Side-chain swaps in a nanobody designed against FlaF

The target is the flagellar biosynthesis regulator FlaF from Elioraea.

Target sequence: MTLNHGFILSSPEAFASTAERLLAAGDDLVARSKAFGDQQALWGEVLAAIAASGDTLPSALRDDLLRLAALVLEDLEEVEPDLALHVTVNRAMRDGLGEG

Starting nanobody, numbered sequentially along the chain: QVQLVESGGGSVQAGGSLRLSCAASGQTRILYAMGWFRQAPGKEREGVAALRVSDGSTYYADSVKGRFTVSLDNAKNTVYLQMNSLKPEDTALYYCAAKVFGFGPVFRVSQYEYWGQGTQVTVSA

A model of the two together, with the target as the first chain:
Amino acid sequence: MTLNHGFILSSPEAFASTAERLLAAGDDLVARSKAFGDQQALWGEVLAAIAASGDTLPSALRDDLLRLAALVLEDLEEVEPDLALHVTVNRAMRDGLGEG
Amino acid sequence: QVQLVESGGGSVQAGGSLRLSCAASGQTRILYAMGWFRQAPGKEREGVAALRVSDGSTYYADSVKGRFTVSLDNAKNTVYLQMNSLKPEDTALYYCAAKVFGFGPVFRVSQYEYWGQGTQVTVSA
């Protein structure tokens, strides 16, 4: 993990599991609300990790993470968040971070 | 979802030129990079050229450097591959591809989330 923070190194699995909970919630309003809350918390932690990393994070990775976090967090402000966007972004994070 | 549609393939004599286009539609704001891969019969799919959407940085396989140019029209969400000085060994099915997360090798096939149907390029001696 380029951030050297534990929750980021554990995050490939956290990104995948959050995507799976979003998919599993379906029309269950309680499960759906909780899963989107988890998504907001996860991506808030990504922003916090970037801020804490200072200049130790490669700029291409920092920019990519900022871009994805903005897309996710802005969409969570919508009346109907786009499930496909969140699942796709989280799976890409799992795959990209897991290979690194 | 992102959809990728290639066009511009065809047949040309060695030394000729072709220009491929790849129009992206849908959730294109999530894309880190767009690029081109190719696959000749009996061979594995290989990276050809890619472009990072945020700043226009370009990447090329050694075999095509100086002959191929990748570019982006931001207004149309369309990536182009200008192929000059074509050789018979450039004959392949060319795929447009797009990736969401940019960490790792630029031409790692497994990191590309979206793929077009492919467009054939045939270069005769």

All structures here are predicted, and every judgement of binding is computed from them rather than measured.

The first trial swaps the binder's phenylalanine 101 to arginine. This CDR3 residue lies against the target's Leu61, Asp64, Leu65, Ala92, Met93, Gly96 and Leu97. With arginine, the binder is predicted to grip the target far worse, and the starting design remains the reference, the best design so far. The variant cannot be placed reliably on FlaF, probably because a largely nonpolar patch that suits an aromatic ring offers little compensation for burying a charge.

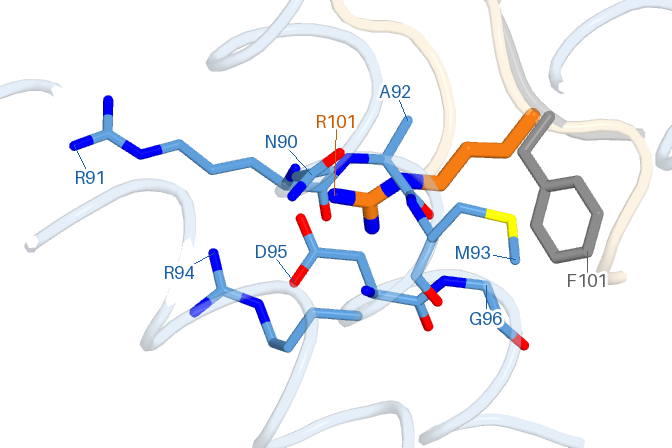
Phenylalanine 101 to arginine, overlaid on the earlier pose, with the old side chain in gray, the new in orange and target residues Asn90 to Gly96 in blue. These views use one predicted model apiece and draw its polar contacts as dashes; the discussion ignores those that don't recur across predictions.

The second trial changes glutamate 113 to aspartate in CDR3, where the glutamate sits near the similarly charged Asp95 of the target. With this swap, the modelled association seems to deteriorate, and the reference stands. No dependable binding geometry emerges. Aspartate keeps the negative charge on a shorter side chain, which may have less freedom to turn away from the target's carboxylate.

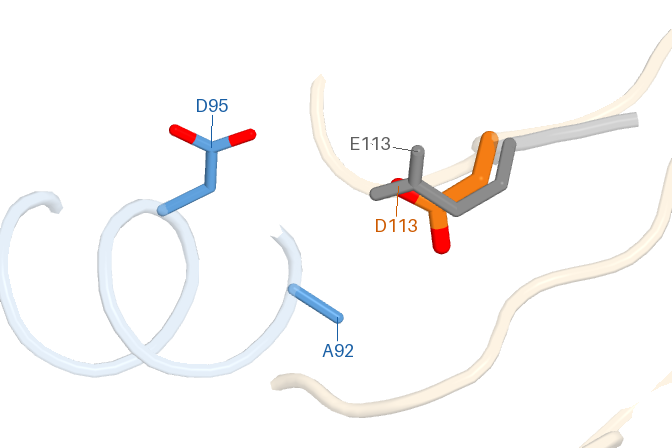
Glutamate 113 to aspartate, with the target's Ala92 and Asp95.

The third trial takes the same residue, beside the target's Asp95, and swaps glutamate 113 to serine. For predicted binding, the swap is beneficial, and this design becomes the reference. Ser113 only grazes the target's Ala92. Elsewhere, the binder's Val100 gains contact with target Val89, while its Gln111 loses a hydrogen bond to target Glu99. Since serine helps where aspartate does not, relief of charge repulsion is the likely cause.

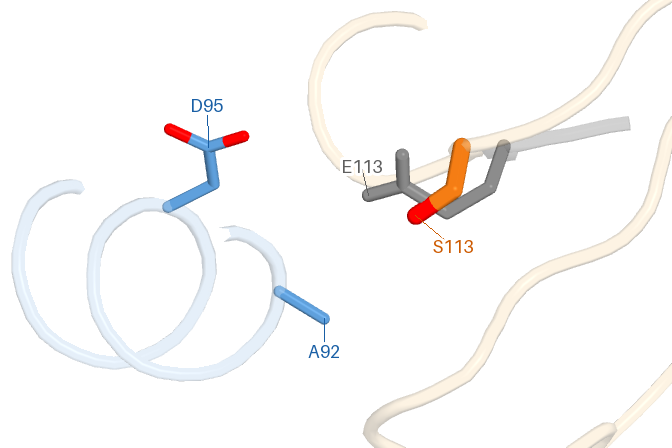
Glutamate 113 to serine, with the target's Ala92 and Asp95.

The fourth trial swaps leucine 31 to arginine in CDR1, where the leucine brushes the target's Arg67. In this model, the swap appears to leave the nanobody better at binding, and it is carried forward. Arg31 has no consistent partner, however, and the target's Glu99 loses hydrogen bonds with the binder's Arg108 and Ser110, as well as packing against Arg108. These contacts do not explain the gain. One possibility is longer-range attraction to a target surface rich in acidic residues.

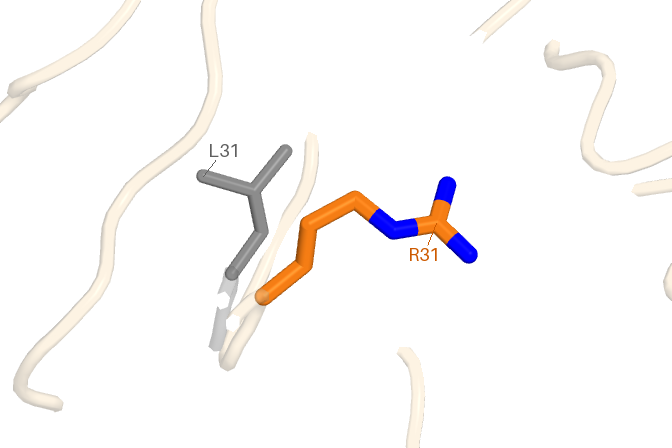
Leucine 31 to arginine, with no target residue near enough to be drawn.

The fifth trial changes arginine 108 to tyrosine, replacing a CDR3 residue that forms a salt bridge with the target's Glu99. With tyrosine, the binder is expected to grip far less well, so Arg108 stays. The prediction settles on no trustworthy arrangement of the complex. A neutral ring cannot reproduce the charge pairing, which suggests that the salt bridge is an important anchor.

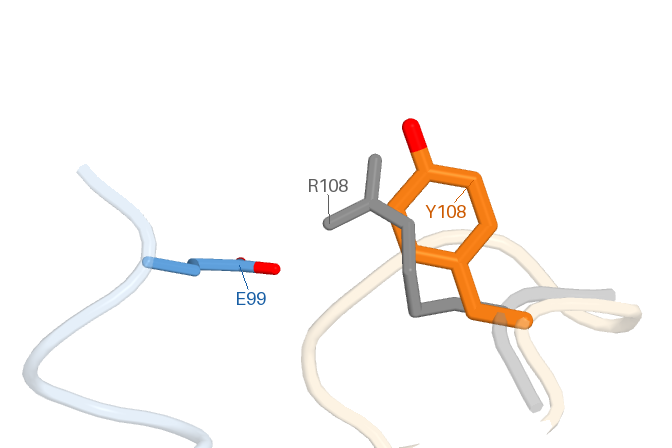
Arginine 108 to tyrosine, with the target's Glu99.

The sixth trial swaps glutamine 111 to tyrosine in CDR3. In the current reference, the glutamine makes hydrogen bonds to the target's Glu99 and to the backbone of its Asp95. The computed association seems to hold, and the reference is unchanged. Tyr111 rests against Asp95 and still bonds to Glu99, while the binder's Gln1 gains a backbone hydrogen bond with target Asp82. The new interactions may simply offset the lost one.

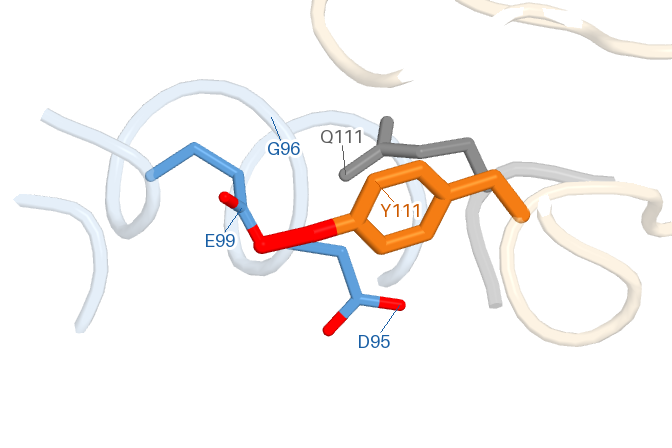
Glutamine 111 to tyrosine, with the target's Asp95, Gly96 and Glu99.

The seventh trial changes isoleucine 30 to serine in CDR1, where the isoleucine nestles against the target's Leu71, Leu85 and Val89. The swap is roughly neutral for predicted binding and is not kept. Of these partners Ser30 retains only Leu71, and the nanobody shifts. Its Val100 moves from target Val89 to Leu71 and Leu85, and its Gln1 meets target Asp82, while its Arg29 and Tyr32 lose their packing against target Leu71 and Asp64, respectively. Val100 plausibly compensates by covering some of the nonpolar surface that isoleucine vacates.

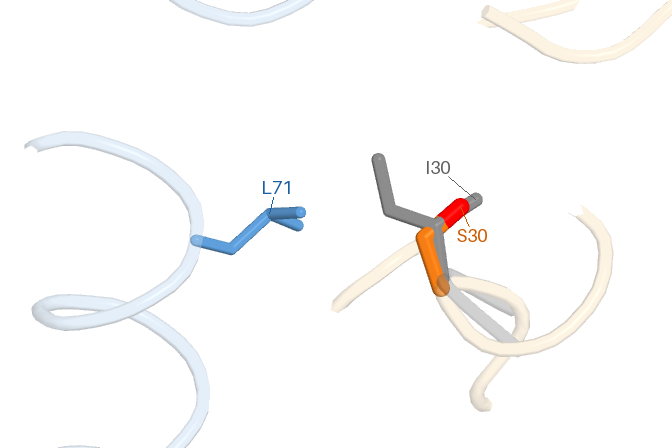
Isoleucine 30 to serine, with the old binder overlaid on the new pose beside the target's Leu71.

The eighth trial swaps the binder's glutamine 111 to asparagine, shortening the side chain that hydrogen-bonds to the target's Glu99 and Asp95 backbone. In the model, this appears to make the nanobody a better binder, and the variant becomes the reference. Asn111 makes only glancing contact with target Asp95 and Gly96, so the contacts do not account for the improvement. The hydrogen bonds of glutamine seem dispensable, perhaps because they do little more than replace bonds to water.

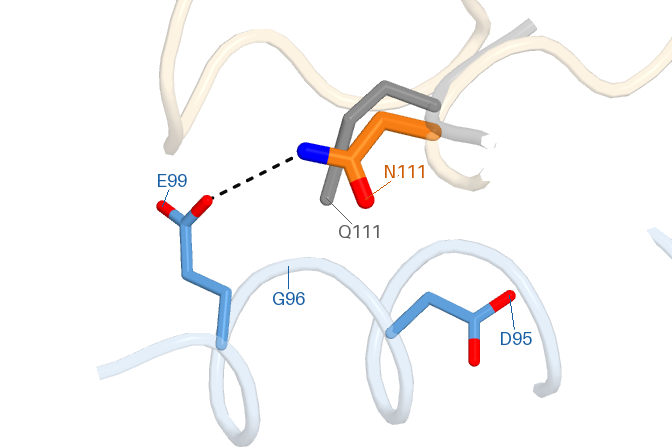
Glutamine 111 to asparagine, with the target's Asp95, Gly96 and Glu99.

The ninth trial changes tyrosine 114 to glycine at the end of CDR3, where the tyrosine leans on the target's Thr88. With glycine, the predicted grip is far weaker, and tyrosine is retained. The variant has no well-defined position on the target. Removing the ring probably costs the packing against Thr88, and the flexibility of glycine may also loosen the loop.

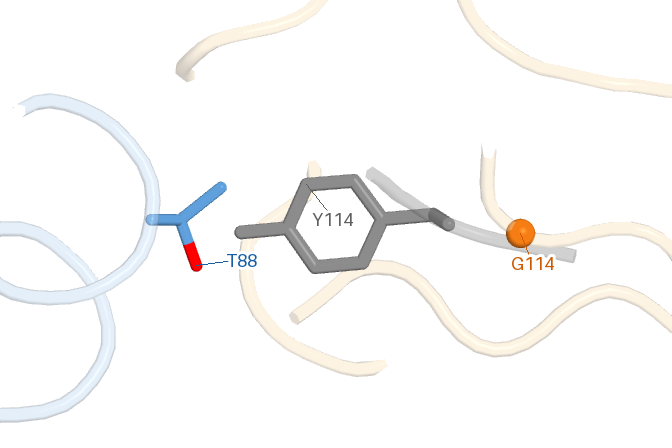
Tyrosine 114 to glycine, with the target's Thr88.

The tenth trial swaps the binder's serine 113 to aspartate. The serine now lightly touches the target's Thr88 and Ala92. The modelled association seems to deteriorate sharply, so Ser113 remains. The complex is too uncertain for new contacts to be read, but the result agrees with the earlier swaps here: a negative charge near the target's Asp95 appears to be costly.

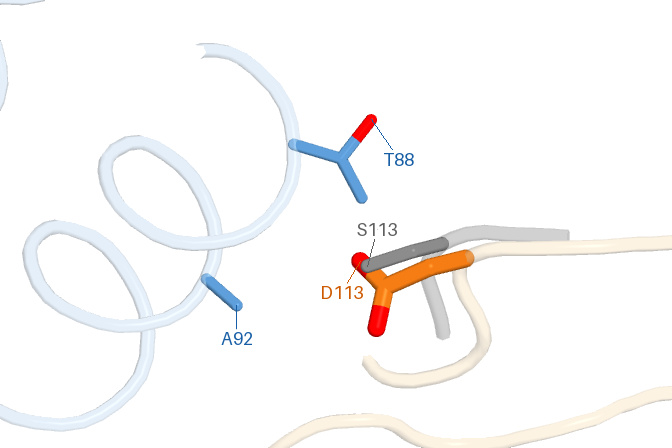
Serine 113 to aspartate, with the target's Thr88 and Ala92.

The eleventh trial changes proline 105 to asparagine in CDR3, where the proline just reaches the target's Glu99. For computed binding, the swap is detrimental, and it is dropped. Asn105 makes the same marginal contact, leaving the loss unexplained at the interface. Proline restricts the backbone and may help hold the loop in a shape that fits the target.

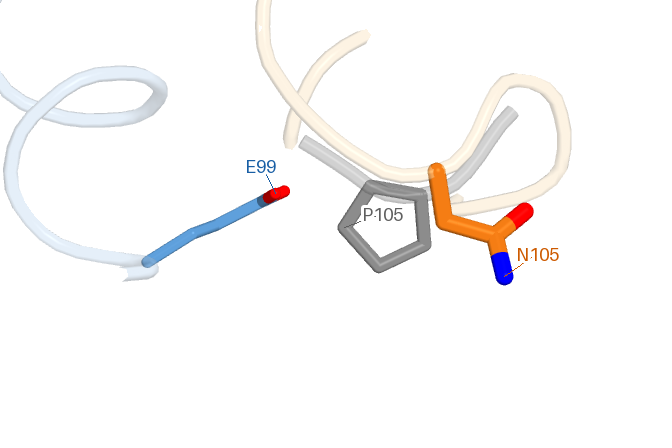
Proline 105 to asparagine, with the target's Glu99.

The twelfth trial swaps glutamine 27 to aspartate in CDR1, where the glutamine lies against the target's Leu85. In this model, the nanobody appears no better or worse at binding, and the reference keeps Gln27. The shorter Asp27 only skims Leu85, which suggests that this packing contributes little and that a negative charge is tolerable here.

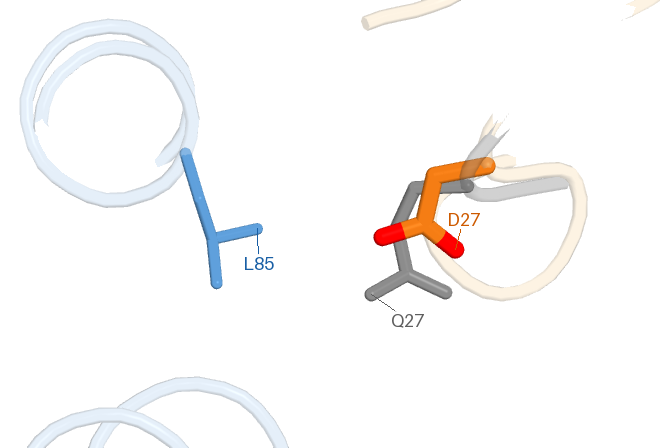
Glutamine 27 to aspartate, with the target's Leu85.

The thirteenth trial changes serine 110 to asparagine, at a CDR3 position in faint contact with the target's Asp95. With asparagine, the binder is predicted to grip about as well as before, and the swap is not adopted. Asn110 touches Asp95 just as faintly. Both residues are small and polar, and the position is probably too peripheral to distinguish them.

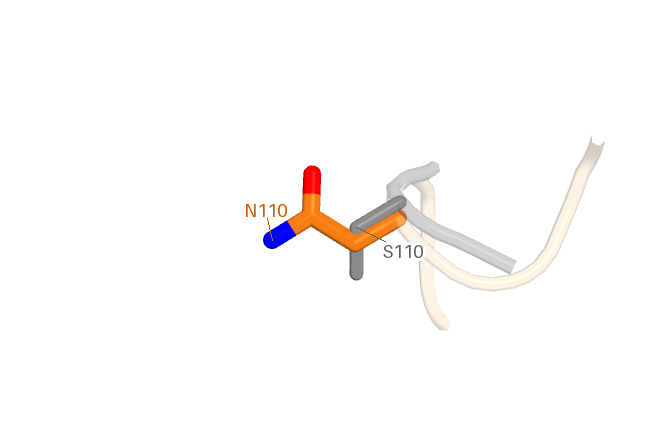
Serine 110 to asparagine, with no target residue near enough to be drawn.

The fourteenth trial swaps the binder's arginine 31 to glutamate. In the current reference, the arginine has slight contact with the target's Arg67. With the charge reversed, the predicted association seems to deteriorate greatly, and Arg31 stays. No reliable complex is obtained. Pairing with Arg67 ought to favor glutamate, so the order of preference, arginine over leucine and over glutamate, more likely reflects the wider acidic surface of the target.

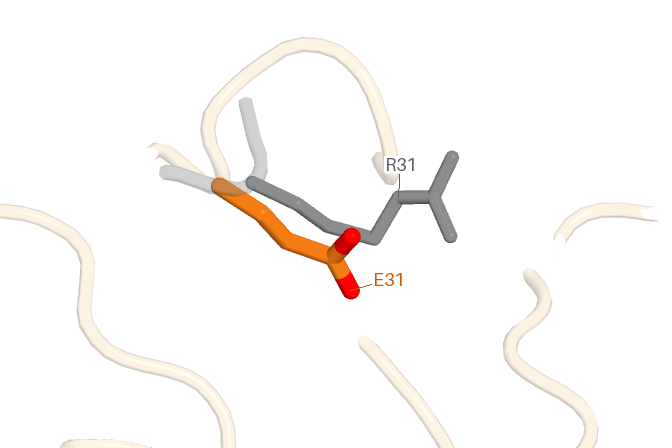
Arginine 31 to glutamate, with no target residue near enough to be drawn.

The fifteenth trial changes phenylalanine 103 to leucine in CDR3. The ring contacts the target's Leu61 and Gly100 in the starting design, but rests on its Met1 in the reference. The swap is beneficial for modelled binding and gives a new reference. Leu103 settles against target Leu61, Gly96 and Leu97. The binder also gains a salt bridge from Arg29 to target Glu74, and its Gln27 and Pro105 pack against target Leu71 and Glu99, respectively. The smaller, branched side chain probably fits the nonpolar patch beside the binder's Phe101 better than another ring does.

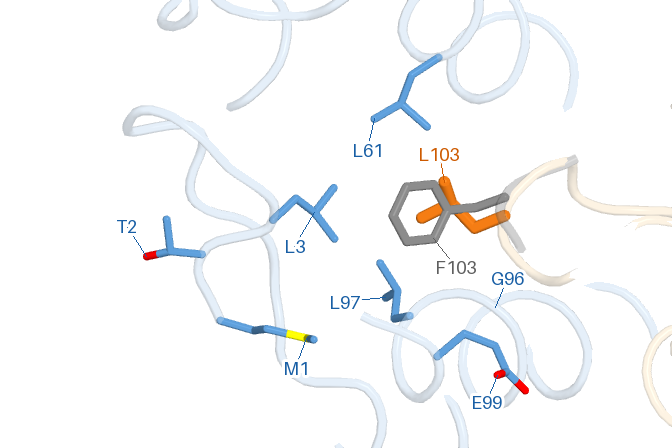
Phenylalanine 103 to leucine, with target residues including Met1, Leu61, Gly96 and Leu97.

The sixteenth trial swaps the binder's arginine 108 to tyrosine in this new reference, where the arginine both packs against the target's Glu99 and forms a salt bridge with it. In the model, the swap appears to leave the nanobody far worse at binding, and it is discarded. Tyr108 finds no lasting partner, and the binder moves. Its Gln27 slides from target Leu71 to Ala84 and Leu85, its Gln1 trades packing against Ala84 for a backbone hydrogen bond with target Thr88, and its Arg29 loses a backbone hydrogen bond with target Arg67. The pairing with Glu99 thus seems to help position the whole nanobody.

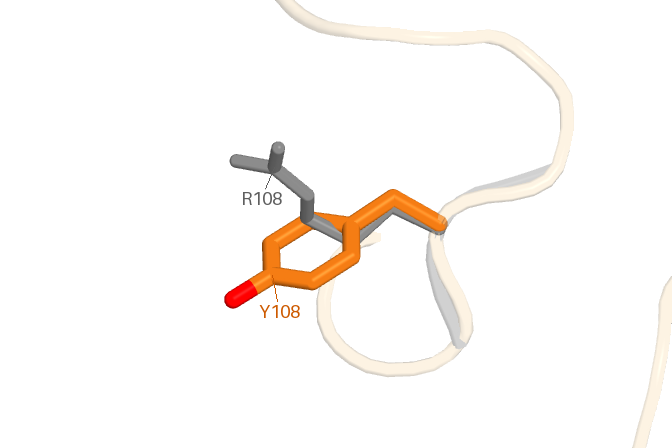
Arginine 108 to tyrosine, with the old binder overlaid on the new pose and no target residue near enough to be drawn.

The best design overall comes from the fifteenth trial and combines leucine 31 to arginine, phenylalanine 103 to leucine, glutamine 111 to asparagine and glutamate 113 to serine. It is predicted to bind far better than the starting nanobody, and its interface is modelled with confidence.

Final sequence: QVQLVESGGGSVQAGGSLRLSCAASGQTRIRYAMGWFRQAPGKEREGVAALRVSDGSTYYADSVKGRFTVSLDNAKNTVYLQMNSLKPEDTALYYCAAKVFGLGPVFRVSNYSYWGQGTQVTVSA

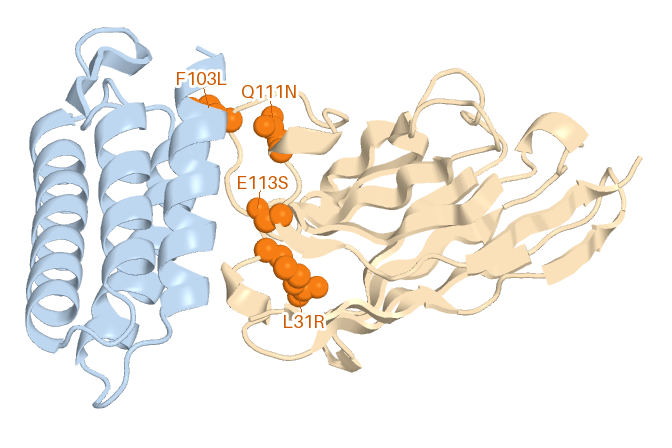
The final complex, with the target in pale blue, the binder in pale orange and the side chains that differ from the start as orange spheres.

Taken together, the predictions favor a binder that covers the nonpolar helical surface of FlaF around Leu61, Leu65, Met93 and Leu97, using phenylalanine at position 101 and leucine at 103. Around this core they favor Arg108 paired with the target's Glu99, Tyr114 against the target's Thr88, and proline at 105. In the final model, backbone hydrogen bonds also tie the binder's Arg29, Ile30 and Val100 to target Arg67, and its Gly102 to target Asp64.

At the margins, the predictions prefer a small neutral residue at binder position 113, asparagine at 111 and a positive charge at 31, although none makes much direct contact. Positions 27, 30 and 110 tolerate the polar swaps tried. The choices predicted to weaken binding are an acidic residue at 31 or 113, arginine in the nonpolar core at 101, and the loss of the charge at 108, the ring at 114 or the proline at 105.